# Editing a nanobody against a Lar family restriction alleviation protein

The target was a bacterial restriction alleviation protein of the Lar family.

Target sequence: MKKIKCISPDETFFIYKTAFSGYVCPVCGEAGLKERPYDDDGSPSFEMCTCGFEFGFDDSPLASKEAVNGIKENWKRWRVKVIEEAATNRESLKQLEANLRNINIRLAFDLIPVEIEKDEQDGTGQRR

Starting nanobody, numbered sequentially along the chain: EVQLVESGGGLVQAGGSLRLSCVASGITLDNHLMAWYRQPPGNERDWVATIIRSSTNYADSVKGRFTVSRDNAKNTLYLQMNSLEPEDTATYYCWDYVDDIWGQGTLVTVSS

The two are predicted to dock like this:
């Protein structure tokens, strides 16, 4: 997966793409997006991922009453919903775990998503 | 502005019970992924329990003795600790995944 930097007026964030021009959902890690979810300046595609997140709507407090300021915070809020839904079914959870690896997130038995940077296996303070 | 404040720690005899509270301010905890961690004296911080909306998960060492719960009206996360053992002695922290913030910790000491 290739990591792409996006810089909006108030926030820097990253999205991912496959080697074959596919884009990965920054919320759930699904590799089936038809469009780039955000441009280099953070402008959204308005595509809805199969996880239900709509880029430009669910990340915008001007559009959605449930959204807060901050693109990454809205992704994390939605990801919690996705994890809880998947946790009811062993096979769904395994698929979500595999998808989250596409965006450098490990999901273990504690159900805590841990961001992996480079070769860090345990993430940001989830160590013993 | 955004804060988590733990309370309810103290000294308790083995076999006893305590309930820890984690009160949030500046954010609404509704539907957040929250966790309890503990740091025994001189040791690393260990995971204790996770709550995701209504789903819960526990470390093997506390299963059946500890219960995590949430009261959205009070914006408070709880950890009910029963059948406490000296090995449960630690500083207990609550953590919010979405905001990536920790409380200050509350000390639990379990005497034999």

All structures and binding effects described here were predicted by computation, not measured.

## Round 1: R53Y and D99Y

R53Y replaced a CDR2 arginine that lay against target E84 and formed a salt bridge with it. D99Y replaced a CDR3 aspartate near the like charge of target E73. The predicted verdict was a greatly impaired binder, and the starting design remained the baseline.

The variant could not be placed reliably on the target, so there were no new contacts to show which tyrosine was responsible.

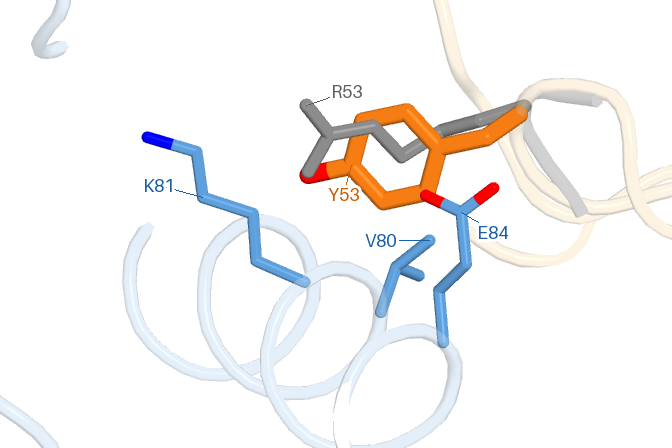
R53Y overlaid on the baseline pose, with the old side chain in gray, the new one in orange and target V80, K81 and E84 in blue. Only one of the repeated predictions is pictured each time, with dashes for its possible hydrogen bonds; only those that persist from model to model count as bonds in the text.

## Round 2: L33Q, R53K and Y97R

L33Q changed a CDR1 leucine resting on target V80, and R53K changed the partner of target E84. Y97R replaced a CDR3 tyrosine that contacted target K76, V80 and P113, with hydrogen bonds to R79 and, through backbone, K76. Against this target, the variant was predicted to be a far worse binder than the baseline and was dropped.

No dependable pose emerged. Polar replacements may have covered the nonpolar target V80 poorly, though the edits were not separated.

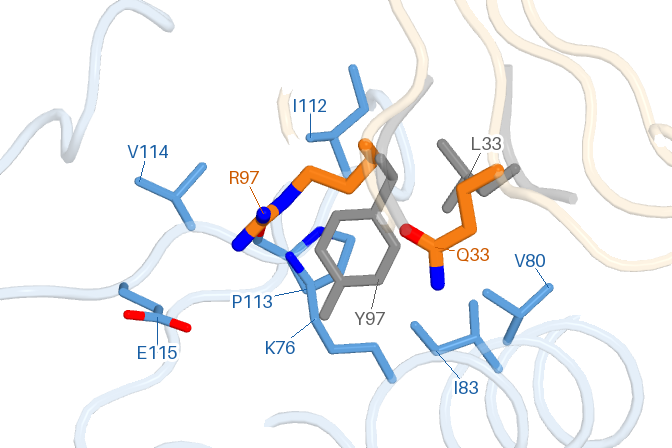
Y97R and L33Q overlaid on the baseline pose near target K76, V80, I83 and P113.

## Round 3: N31R, R53H and S54N

N31R altered a CDR1 residue that only grazed target V80. R53H and S54N altered the CDR2 residues holding target E84 through a salt bridge and hydrogen bonds, respectively. With these edits introduced, the forecast for binding was severe impairment, so the baseline stood.

The model found no convincing placement, leaving the cause unresolved.

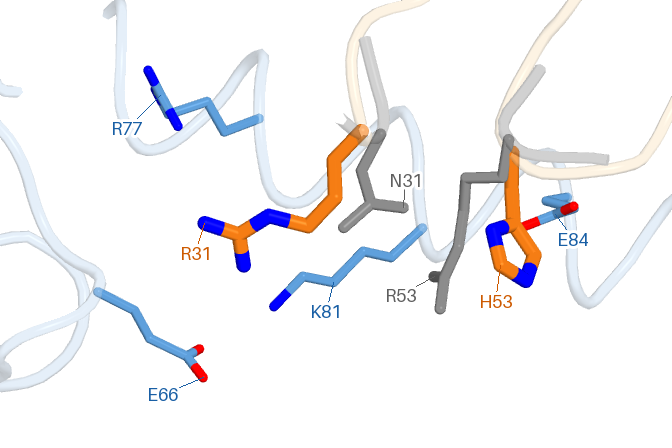
R53H and N31R superimposed on the baseline pose with target E66, R77, K81 and E84.

## Round 4: N57I

N57I replaced a CDR2 asparagine that hydrogen-bonded to the backbone of target F109. Our model estimated that the edit greatly boosted binding, and the variant became the baseline.

I57 settled against target D110 and L111, while binder R53 gained contact with target V80 and K81. A branched hydrocarbon suits a leucine neighbor, and burying nonpolar surface on this target loop probably outweighed the lost hydrogen bond. As the only edit, N57I could take the credit.

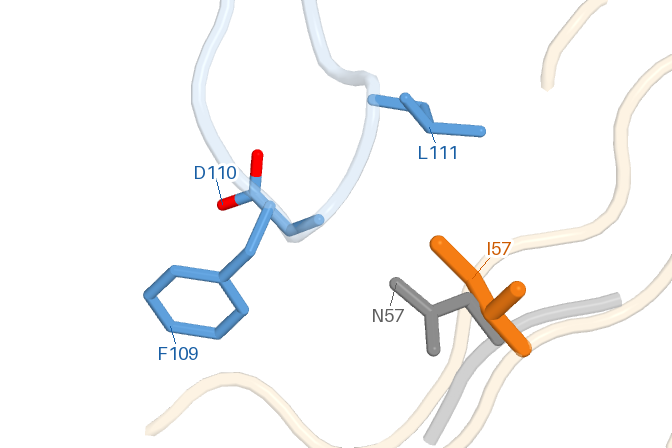
N57I beside target F109, D110 and L111.

## Round 5: L33Y and I57G

L33Y enlarged the CDR1 residue touching target V80, and I57G removed the CDR2 side chain lying on target D110 and L111. The variant showed sharply reduced predicted binding and was set aside.

Its pose was uncertain. Glycine could not supply the packing that isoleucine had added, a plausible cause, but the tyrosine may also have crowded the target helix.

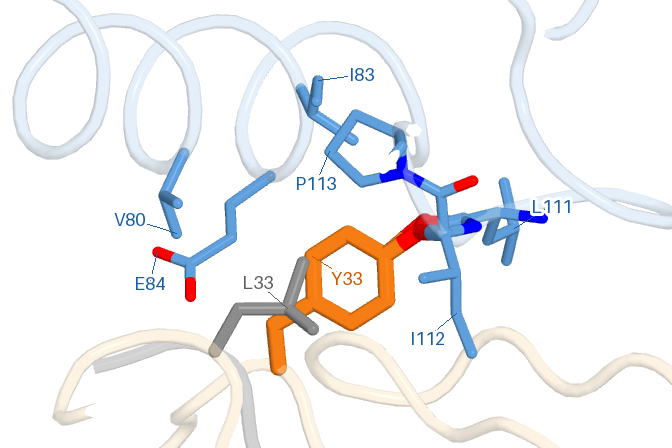
L33Y among target V80, I83, E84 and L111.

## Round 6: R53P, Y97L and D99S

R53P replaced the arginine spanning target V80, K81 and E84. In CDR3, Y97L removed the ring contacting target K76, R79, V80 and P113, and D99S removed the charge near target E73. Modelled target engagement was reduced relative to the baseline, which was retained.

The nanobody adopted a different pose. L97 met target K94, P53 brushed target F109 and L111, and S99 had no lasting partner. The shift suggested that the edits together had undermined the original way of docking.

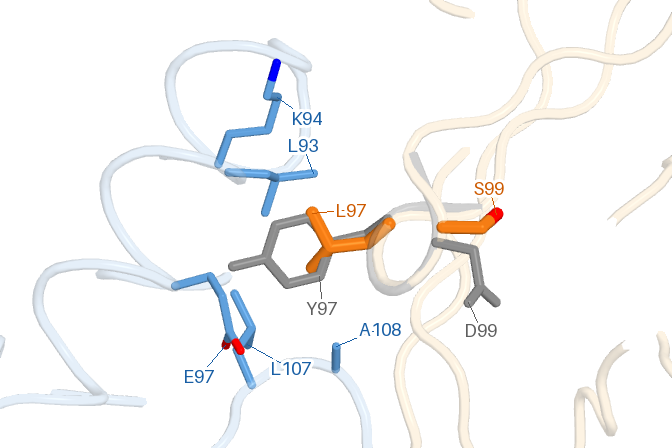
Y97L and D99S, with the old binder laid onto the new pose, near target L93, K94, E97, L107 and A108.

## Round 7: R53G and S55I

Both edits were in CDR2. R53G removed the side chain that touched target V80 and K81 and formed the salt bridge with E84, while S55I replaced a serine that scarcely reached E84. The computed verdict was an improved binder, and both edits entered the baseline.

I55 now pressed against target E84, which G53 hardly touched. Binder I52 traded target L111 for V80 and I83, and binder S54 kept only its backbone hydrogen bond to E84. The salt bridge was therefore dispensable in this setting. Exposed charge pairs compete with water, and closer nonpolar packing along the helix may have been worth more, although neither edit was tested alone.

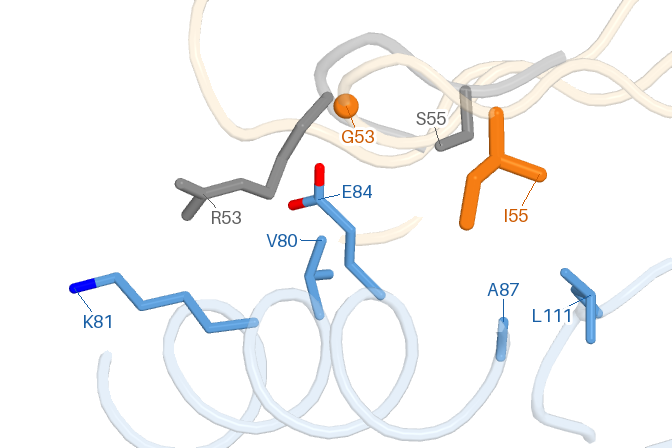
R53G and S55I with target V80, K81, E84, A87 and L111.

## Round 8: N31K, S54K and Y97W

N31K changed a residue at the fringe of target V80, and S54K changed the serine with a backbone hydrogen bond to target E84. Y97W enlarged the ring seated among target K76, R79, V80 and P113. The variant was expected to bind the target far worse than the baseline and was not kept.

No reliable complex was obtained. Tryptophan lacks tyrosine's hydroxyl and needs more room, which may have mattered, but the lysines could also have contributed.

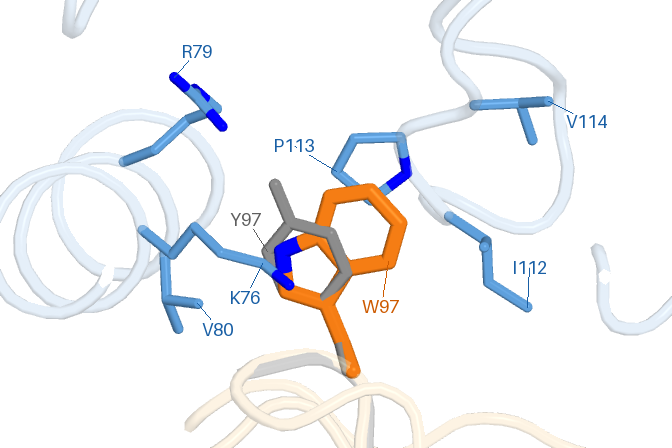
Y97W overlaid on the baseline pose amid target K76, R79, V80 and P113.

## Round 9: I52V and S54T

I52V shortened a CDR2 side chain touching target V80, I83 and E84. S54T added a methyl group to the serine bonded through backbone to E84. With both introduced, the prediction was essentially no change in binding, and the baseline stayed.

V52 retained only target E84, T54 preserved the backbone bond, and binder I55 reached target A87. Either the lost packing mattered little or the gain offset it.

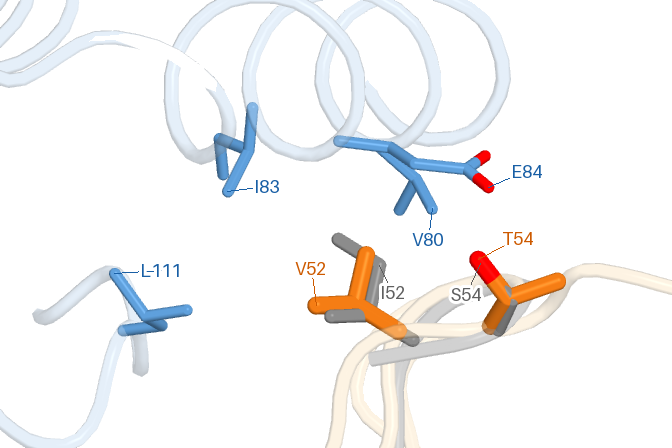
I52V and S54T next to target V80, I83, E84 and L111.

## Round 10: I52W

I52W put a large aromatic group in place of the isoleucine lying on target V80, I83 and E84. Our model estimated that this greatly diminished binding, and the edit was discarded.

The variant had no trustworthy pose. Since the smaller valine had been tolerated, the likeliest explanation was too little room for an indole ring against the helix.

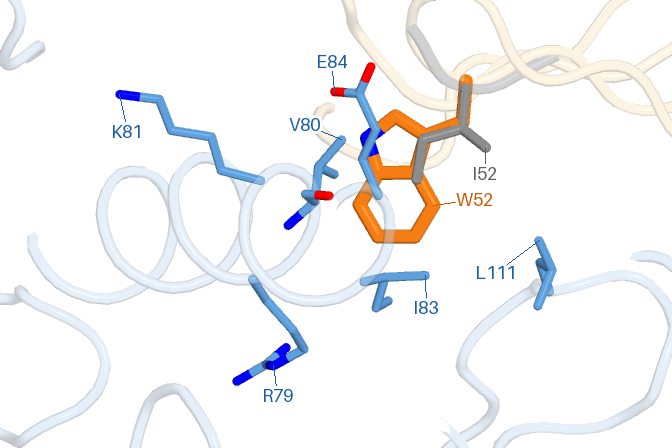
I52W superimposed on the baseline pose beside target V80, I83, E84 and L111.

## Round 11: T50K

T50K replaced the CDR2 threonine that hydrogen-bonded to the backbone of target D110. The variant showed much weaker computed binding, so the baseline kept T50.

The model could not settle on a placement. A lysine near an aspartate might look attractive, but the existing bond was to the target's main chain, and a long, charged side chain probably could not reproduce that close fit.

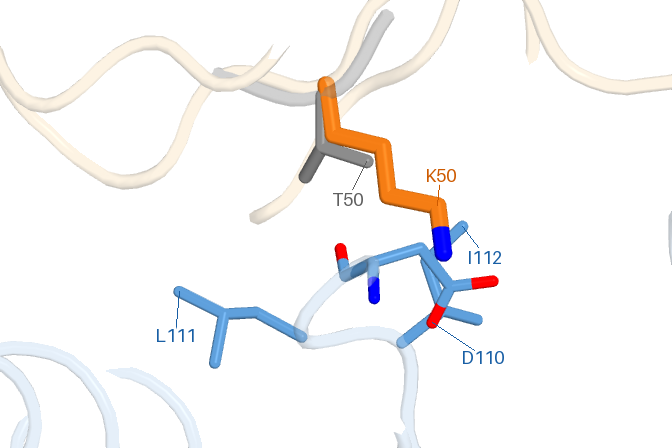
T50K overlaid on the baseline pose by target D110, L111 and I112.

## Round 12: G53N and Y97W

G53N added a side chain where glycine skimmed target E84. Y97W replaced the tyrosine that bonded to target R79 and lay against K76, V80 and P113. Predicted target engagement fell far below that of the baseline, and neither edit was kept.

There was no credible pose to inspect. Y97W had now appeared in two steep losses, which cast suspicion on it without isolating it.

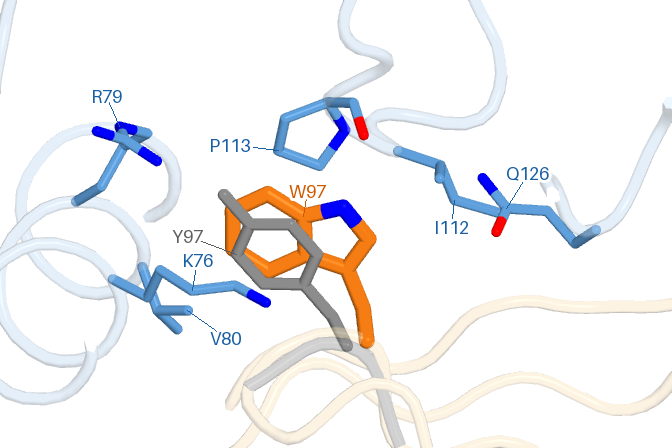
Y97W laid onto the baseline pose with target K76, R79, V80, P113 and Q126.

## Round 13: S54H and V98H

S54H changed the serine with the backbone bond to target E84. V98H changed a CDR3 valine that sat against target E73 and R77 and had a backbone hydrogen bond to K76. The modelled verdict was a severely impaired binder, leaving the baseline in place.

No firm pose was found. Either histidine might have been too bulky or polar so close to the helix.

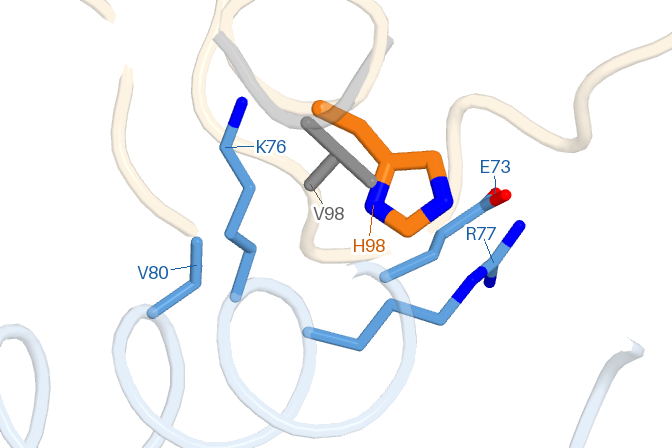
V98H overlaid on the baseline pose near target E73, K76, R77 and V80.

## Round 14: D30S, I52V and D99Y

D30S changed a CDR1 residue with no stable target contact, and I52V trimmed the side chain on target V80, I83 and E84. D99Y replaced the aspartate close to target E73. The variant was predicted to be a better binder than the baseline, and all three edits were carried forward.

Y99 lay against target E73, V52 contacted E84, and S30 still had no steady partner. Binder Y37 gained target R127, while binder Y97 and V98 lost their backbone bonds to target K76. Exchanging charge repulsion for packing at position 99 was a plausible but unisolated reason. D99Y had also been part of the loss in round 1, so that result probably reflected R53Y or the different background.

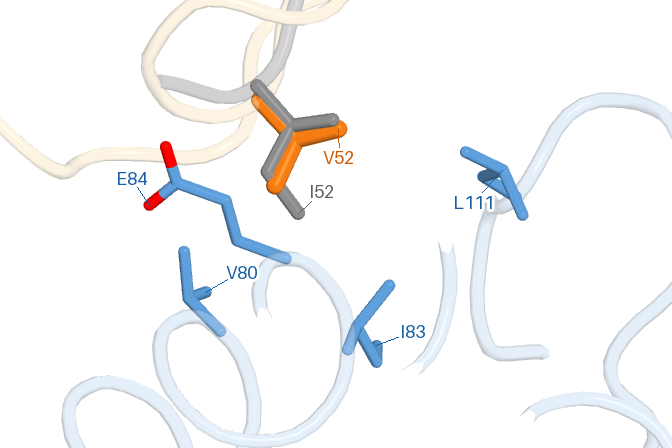
I52V beside target V80, I83, E84 and L111.

## Round 15: T50K and D100W

T50K again replaced the threonine bonded to the backbone of target D110. D100W changed a CDR3 aspartate in marginal contact with target K76, R127 and R128. With this pair introduced, the expected result for binding was severe impairment, and the baseline held.

The placement was unresolved. T50K alone had produced a similar loss and could account for this one, so little was learned about D100W.

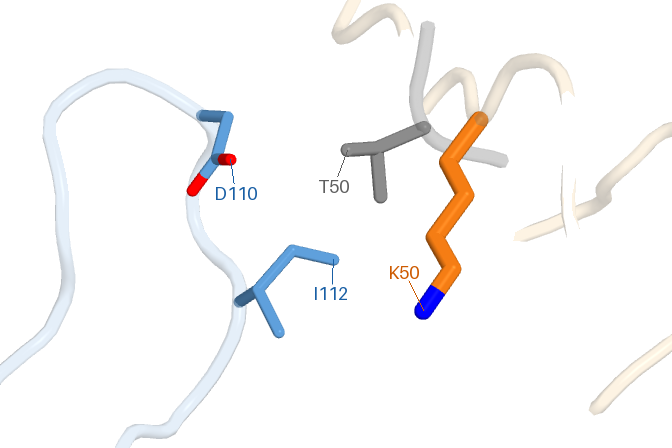
T50K with target D110 and I112.

## Round 16: T50I, S54A and Y99L

T50I removed the hydroxyl bonded to the backbone of target D110. S54A trimmed the serine linked to target E84, and Y99L replaced the ring on target E73. Our model estimated that the edits strongly diminished binding, and they were not adopted.

I50, A54 and L99 made only glancing contact with target A108, E84 and E73, respectively. Binder W47 lost target D110, and binder Y37 lost target R127. Binder I55 reached target A87 and the CDR3 backbone bonds to target K76 returned, apparently without compensating. A loosened hold on the target loop would fit the other results at position 50, although all three edits gave up contacts.

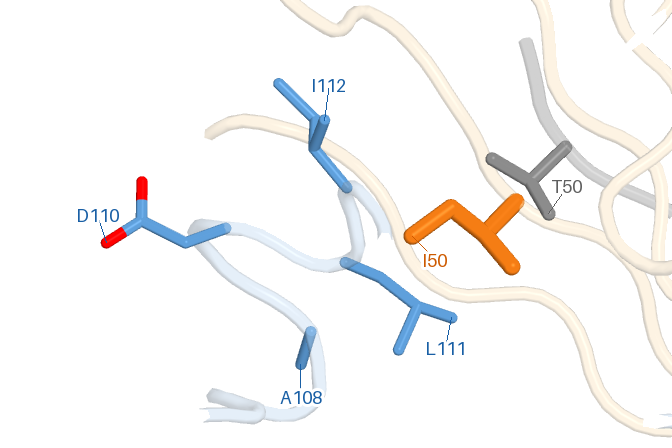
T50I near target A108, D110, L111 and I112.

## The design with D30S, I52V, R53G, S55I, N57I and D99Y

The round 14 variant was the best overall. It was predicted to bind far better than the starting nanobody, and its interface was modelled with confidence.

Final sequence: EVQLVESGGGLVQAGGSLRLSCVASGITLSNHLMAWYRQPPGNERDWVATIVGSITIYADSVKGRFTVSRDNAKNTLYLQMNSLEPEDTATYYCWDYVYDIWGQGTLVTVSS

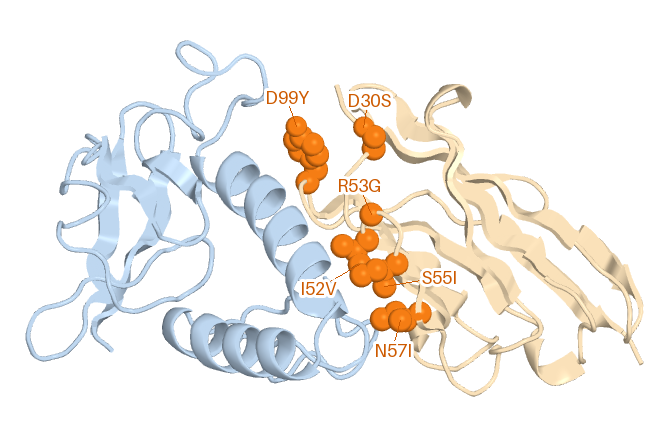
The whole final complex, with the target in pale blue, the binder in pale orange and side chains that differ from the start as orange spheres.

## What this target wants from a binder

The predictions favored a binder that gripped both the target's helical surface from E73 to E84 and its F109 to P113 loop. On the loop, they favored a small hydrogen-bonding threonine at binder position 50 and a branched nonpolar side chain at 57, the only gain traced to a single edit. The binder's aromatic Y37, W47 and W95 also lined this loop but were never varied.

Along the helix, the preferred binder had L33 on target V80, valine or isoleucine at 52, serine or threonine at 54, and G53 paired with I55 beside target E84. In CDR3, Y97 bridged helix and loop, V98 lay along the helix, and an uncharged Y99 met target E73.

The predictions argued most directly against lysine at binder position 50 and tryptophan at 52. Replacing binder L33, Y97 or V98, or stripping position 57 to glycine, also looked risky, though these changes were only tried alongside others. Overall, the model favored snug packing with the hydrogen bond to the target D110 backbone preserved, and it did not require a salt bridge to target E84.